Side-chain requirements of a nanobody against Paramecium tubulin-specific chaperone A

The site on Paramecium tubulin-specific chaperone A posed a problem of mixed chemistry. Its largely helical surface set isoleucine, valine and methionine among acidic residues and glutamines, so a binder had to cover nonpolar groups without stranding their polar neighbors. All structures were computed, as was every verdict on whether a mutation strengthened, weakened or preserved binding; nothing was measured.

The target sequence was: MAEAPLEKKIKVLMAASKRIQKEYLAYKNEIQLFENAIQGIEDNEENALKLKKQNELLVESKSMLPNTFQRLEEINQKLIDQVVELGMMNEELTEQAQQCIDQTQLFLNQINPAMI

The starting nanobody, which served as the first working design, was: QVQLVESGGGSVQAGGSLRLSCAASGNTLSDYTIGWFRQAPGKEREGVAALLPGYGKAYYADSVKGRFTVSLDNAKNTVYLQMNSLKPEDTALYYCAAGSKYFVGFTPKTSRYDYWGQGTQVTVSA

Folding the sequences together gives this model.
């Protein structure tokens, strides 16, 4: 009975990690699209407002990367904490969660915040 | 990168005690999951104990539970294995190891540890 709430929380955190990773990749793709669009606009007085708006969108999208990185770090840390609390009570779930932790940490390492 | 050096091994009669030390240089051991392993002649290396320093939690193999205690001295960046009530079957080469702090599965697995000491011999005579 006490283990069911903890196991449920672990599963929710694993799902949240996957969703946030997809969110990060979506922002990266969005940034690339905005960069391409800006490069296709001539830098002249006629296009000045259009370029300003596009650059504001690009800056907004770029600002989401550190926020999403931090959210992923926090989710992964919560997942780690809950797996430690689960201990030896459910070895199958522990193995699944450990794989998620490993994959999430690899993702975090590859997107190194020093590039933000 | 962390570098590990074990010490404190030796010969002791059954029922005796030994304290192994594993001194680390480079990185702080509290940022790792720390394990103690042993290998008797002709046998596979087996996990003896593990320490999750950030949680103050330890795992012990059933064969040593109640007799061995793992601890960390952060100031000296040294992990200890206190071995009490030693038995001849505890005779082995003992290794300390450090792995990712994100490995929290408890049961020590050699594949999860990236940094290894050279080992220190423990011999327990009847």
């Amino acid at each position: 009975m006490a283990e069911a709430p903890l196991e449920k929380k672990i599963k929710v955190l694993m799902a949240a990690s996957k969703r946030i990773q997809k969110e990060y990749l979506a922002y990266k793709n969005e940034i690339q699209l905005f960069e391409n669009a800006i490069q296709g606009i001539e830098d002249n007085e006629e296009n000045a407002l259009k370029l300003k708006k596009q650059n504001e969108l690009l800056v907004e999208s770029k600002s989401m990367l550190p926020n999403t990185f931090q959210r992923l770090e926090e989710i992964n840390q919560k997942l780690i904490d809950q797996v430690v609390e689960l201990g030896m009570m459910n070895e199958e779930l522990t193995e699944q969660a450990q794989q998620c932790i490993d994959q999430t940490q690899l993702f975090l390492n590859q997107i190194n915040p020093a590039m933000i | 990168q962390v570098q590990l050096v074990e010490s404190g091994g030796g010969s002791v009669q059954a029922g005796g005690s030994l304290r192994l030390s594993c001194a680390a240089s480079g990185n702080t051991l509290s940022d790792y999951t720390i394990g103690w392993f042993r290998q008797a002649p002709g046998k596979e290396r087996e996990g003896v104990a593990a320490l999750l320093p950030g949680y103050g939690k330890a795992y012990y193999a059933d064969s040593v539970k109640g007799r061995f205690t793992v601890s960390l001295d952060n100031a000296k960046n040294t992990v200890y294995l206190q071995m009490n009530s030693l038995k001849p079957e505890d005779t082995a080469l003992y290794y300390c190891a450090a792995g990712s702090k994100y490995f929290v599965g408890f049961t020590p697995k050699t594949s999860r540890y990236d940094y290894w000491g050279q080992g220190t011999q423990v011999t327990v005579s009847a």

Residues were numbered sequentially along each chain, without an antibody numbering scheme.

The first design carried G105->E + R112->T, both in the binder's CDR3. The G105 backbone had hydrogen-bonded to target Q98, and R112 had formed a salt bridge with target D102. Following these mutations, the target was predicted to be bound far worse than by the working design. No reliable pose emerged, but removing a positive charge and adding a negative one plausibly suited this acidic helix poorly.

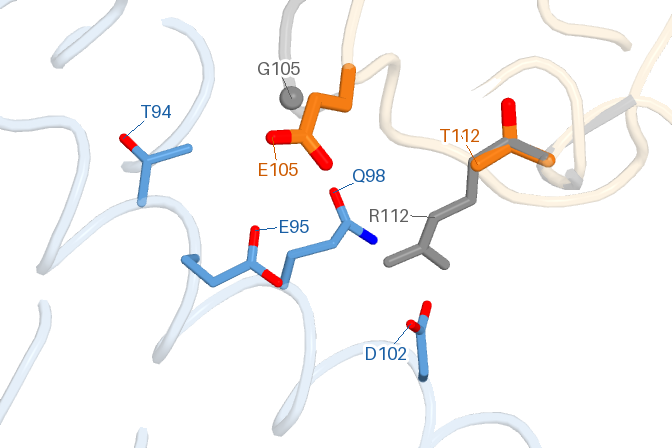
G105->E + R112->T laid onto the earlier pose near target E95, Q98 and D102, with old side chains gray, new ones orange and target residues blue. Dashes in these pictures mark polar contacts in a single prediction; only those that persist from model to model count as bonds in the text.

The next design combined Y55->L + F103->M. In CDR2, Y55 had hydrogen-bonded to target Q77 and D81 while resting against I80, D81 and V84; in CDR3, F103 had lain against target Q98. Versus the working design, this variant was modelled as a much weaker binder. Its placement was uncertain, though leucine could not have supplied the tyrosine's hydrogen bonds.

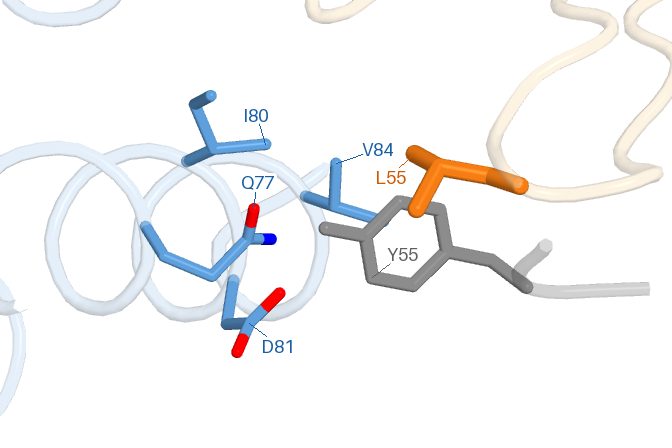
Y55->L beside target Q77, I80, D81 and V84.

Y55->L was then paired with F106->Y, which altered a CDR3 ring that had covered target G87 and M88. After these mutations, the binder was expected to bind far more loosely, and it could not be positioned with confidence. The shared loss of Y55 was a possible cause, leaving the effect of the added hydroxyl unknown.

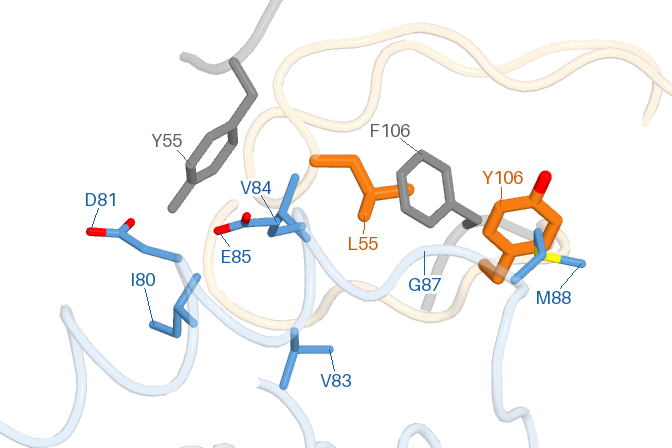
Y55->L + F106->Y laid onto the earlier pose near target D81, V84, G87 and M88.

In K57->W + Y102->T, the CDR2 lysine had touched target V84 and hydrogen-bonded to its backbone. Y102, in CDR3, had leaned on target I80 and Q105, with its own backbone bonded to Q98. The resulting binder was predicted to engage the target much less readily. No dependable complex was obtained; threonine may have been too short to replace the ring, or tryptophan too bulky beside V84.

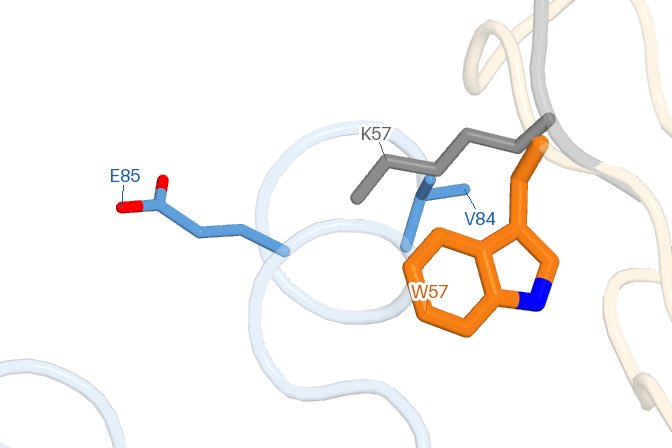
K57->W laid onto the earlier pose near target V84 and E85.

Y55->N + Y102->F changed both binder tyrosines that flanked target I80. In the calculations, the pair seemed to hurt binding severely, and the pose was unresolved. Asparagine kept hydrogen-bonding capacity but probably lacked the reach and surface of Y55, which could have masked any tolerance for phenylalanine at 102.

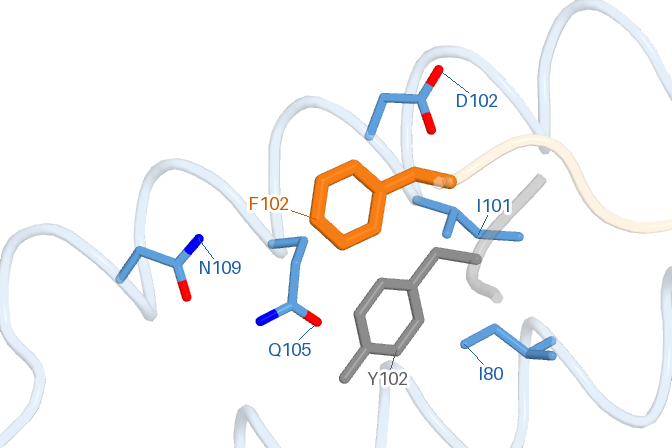
Y102->F among target I80, I101, D102 and Q105.

K57->L + T107->W replaced the lysine at target V84 and a CDR3 threonine with no persistent target contact. There was reason to expect that this made binding much weaker. No convincing arrangement was found. Leucine could not donate the lysine's hydrogen bond, and tryptophan might have disturbed the loop.

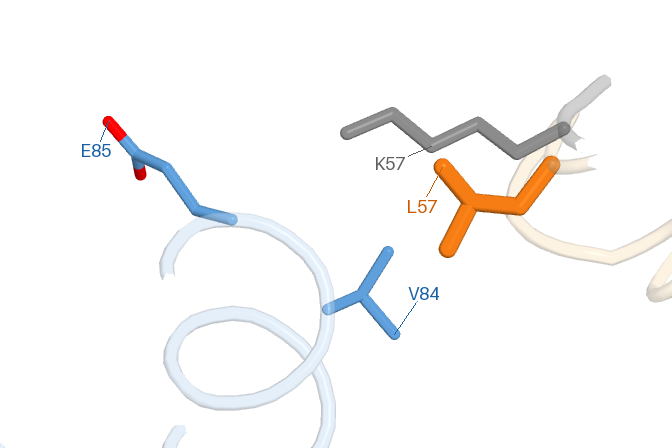
K57->L laid onto the earlier pose near target V84 and E85.

Y55->V + K57->I altered the CDR2 residues that had bonded to target Q77, D81 and the V84 backbone. With these mutations, the target was expected to be bound far worse than by the working design. The geometry remained undetermined, but purely aliphatic side chains presumably left those polar groups without partners.

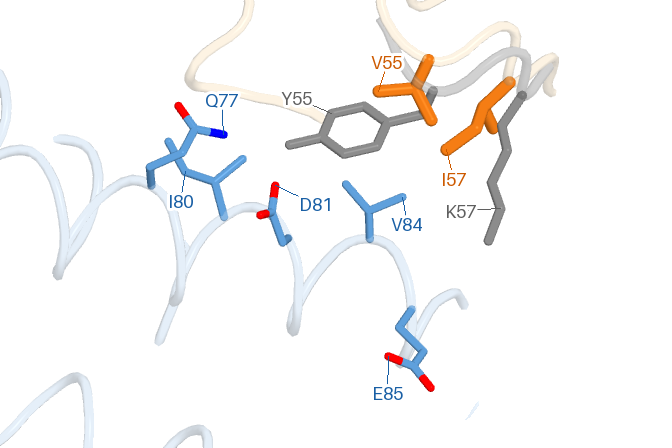
Y55->V + K57->I laid onto the earlier pose near target Q77, D81 and V84.

Y102->I + T107->W exchanged the ring against target I80 and Q105 and again enlarged the noncontacting threonine. Relative to the working design, this was predicted to be a far weaker binder, and it had no trustworthy pose. Either the lost aromatic surface or the recurring tryptophan could have been responsible.

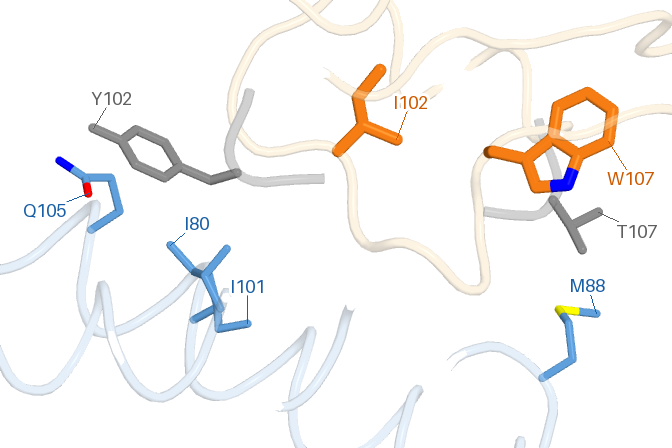
Y102->I + T107->W laid onto the earlier pose near target I80, M88 and Q105.

V104->Y + F106->V came next. Binder V104 had nestled against target I80, V83 and V84, its backbone bonded to Q98, while F106 had met G87 and M88. After the exchange, the binder was modelled as holding much more loosely. Although no pose could be established, tyrosine may have overfilled a space suited to valine.

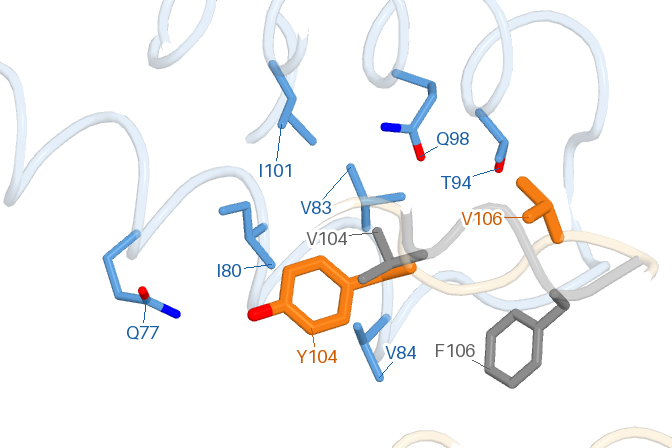
V104->Y + F106->V laid onto the earlier pose near target I80, V83, V84 and Q98.

T107->P + R112->T changed the binder's noncontacting threonine and the arginine paired with target D102. This variant was computed to bind much less readily, without a well-defined complex. Both designs lacking R112 had now fared badly, consistent with a useful salt bridge, although proline could also have distorted CDR3.

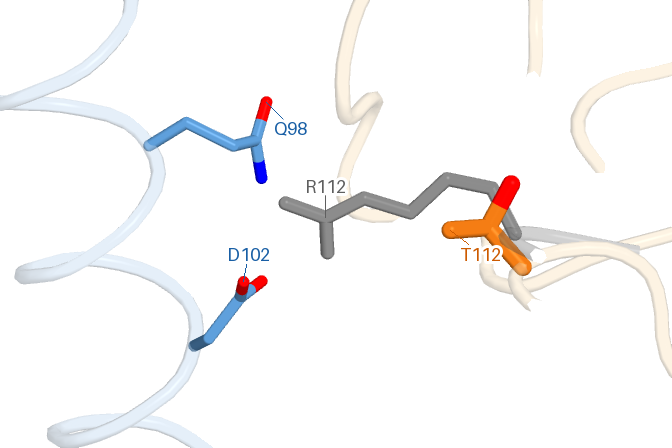
R112->T laid onto the earlier pose near target Q98 and D102.

L52->A + Y55->L shortened CDR2 side chains that had both rested on target V84. The modelling suggested a heavy cost to binding and gave no credible placement. The smaller residues probably left V84 poorly covered, besides forfeiting the tyrosine's polar contacts.

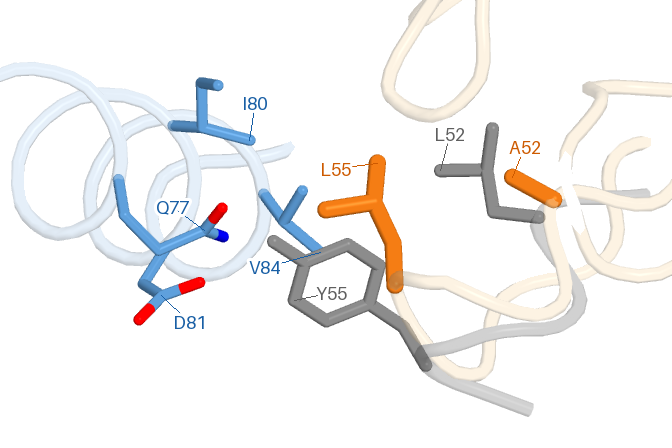
L52->A + Y55->L laid onto the earlier pose near target I80, D81 and V84.

Y55->F + Y102->W kept aromatic rings at both binder positions around target I80. There were grounds to expect much weaker binding, and the pose was again doubtful. Aromatic character alone thus appeared insufficient: phenylalanine lacked the hydroxyl for target Q77 and D81, and tryptophan may have fitted poorly.

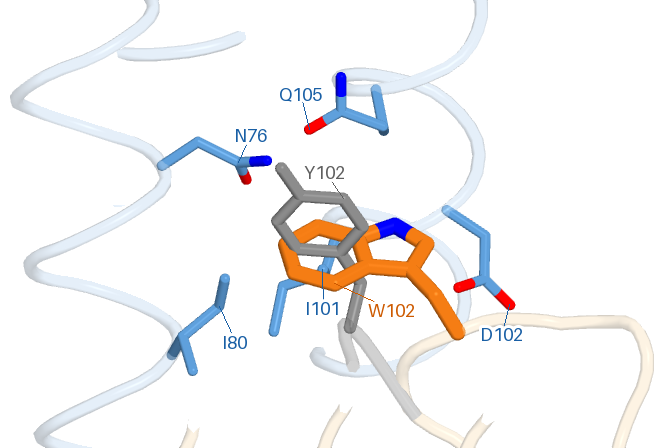
Y102->W among target N76, I80, I101 and Q105.

Y55->R + G105->V replaced the tyrosine at target Q77 and D81 and the glycine bonded to target Q98. Following these mutations, the target was predicted to be bound far worse than by the working design, with no settled orientation. Arginine might have complemented D81 but could not reproduce the ring's shape, and valine, like glutamate earlier, may have crowded the backbone's approach to Q98.

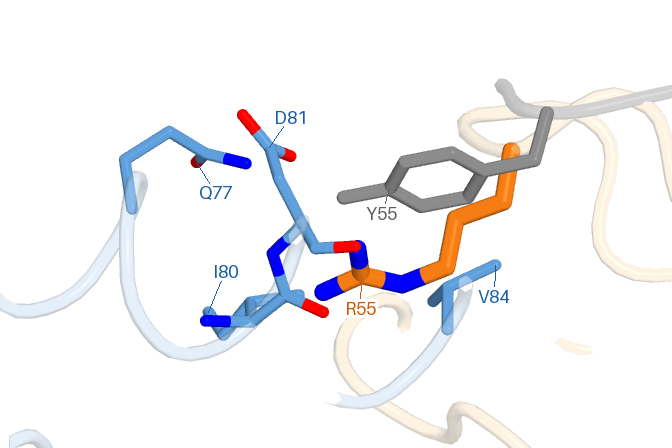
Y55->R laid onto the earlier pose near target Q77, I80, D81 and V84.

F103->N + P108->L changed, within CDR3, the ring lying on target Q98 and a proline with no lasting target contact. Versus the working design, this variant was computed to be the stronger binder, and it became the working design. N103 only grazed Q98, and L108 found no consistent partner. Elsewhere, binder F106 gained contact with target E95 and Q98, while K57 ceased to lie against V84. The loop may have resettled, though neither mutation could be credited alone. The F103 ring appeared dispensable, which pointed to Y55->L as the likelier liability in the earlier methionine variant.

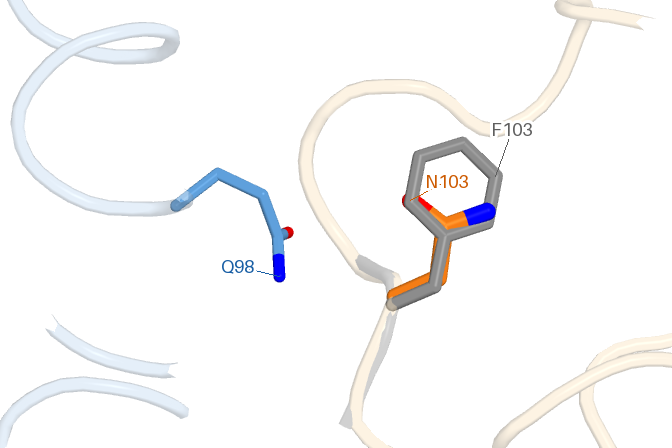
F103->N beside target Q98.

On that background, F106->L + S111->E replaced the ring now against target E95 and Q98 and a CDR3 serine with no stable target contact. After these mutations, the binder was predicted to bind more tightly, and both were carried forward. L106 kept the contacts with E95 and Q98, while E111 did not steadily engage the target. Binder K109 gained a salt bridge with target E91, and K57 lost its hydrogen bond to the V84 backbone. Leucine apparently sufficed here and the new bridge may have helped, but the contacts did not reveal which mutation mattered.

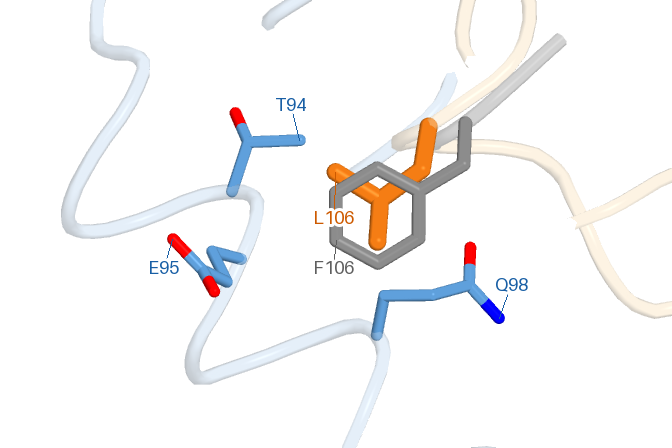
F106->L near target T94, E95 and Q98.

The best design overall therefore carried F103->N + F106->L + P108->L + S111->E and was predicted to bind far better than the starting nanobody.

Its sequence was: QVQLVESGGGSVQAGGSLRLSCAASGNTLSDYTIGWFRQAPGKEREGVAALLPGYGKAYYADSVKGRFTVSLDNAKNTVYLQMNSLKPEDTALYYCAAGSKYNVGLTLKTERYDYWGQGTQVTVSA

Its interface was modelled with confidence. In that final model, binder L108 did reach target M88, K57 again touched V84, and Y59 hydrogen-bonded to the V84 backbone while covering G87 and M88.

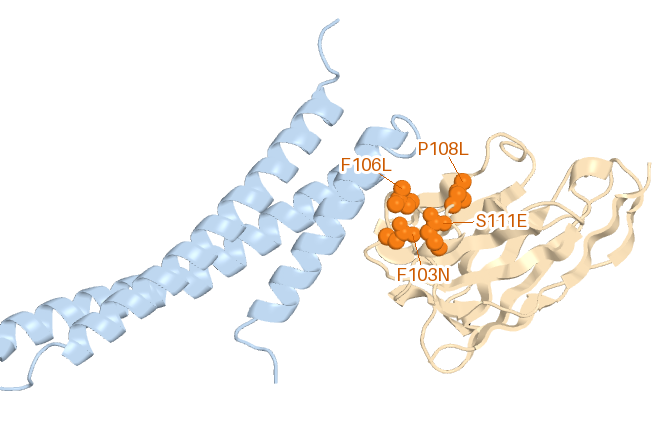
The final complex, with the target pale blue, the binder pale orange and side chains differing from the start shown as orange spheres.

Taken together, the predictions favored a binder that covered target I80, V83 and V84 with compact L52 and V104, flanked by Y55 and Y102. Tyrosine at 55 offered both a ring and a hydroxyl for target Q77 and D81. Target Q98 was met by the binder backbone at 102, 104 and 105, with glycine retained at 105, while target E91 and D102 were answered by the positive charges of K109 and R112. The favored CDR3 also had asparagine at 103, leucines at 106 and 108, and glutamate at 111. The predictions argued against replacing either flanking tyrosine, enlarging 104 or 105, removing R112, making 57 hydrophobic, or placing tryptophan or proline at 107. Because every mutation was tried with a partner, these cautions applied most firmly to the combinations examined.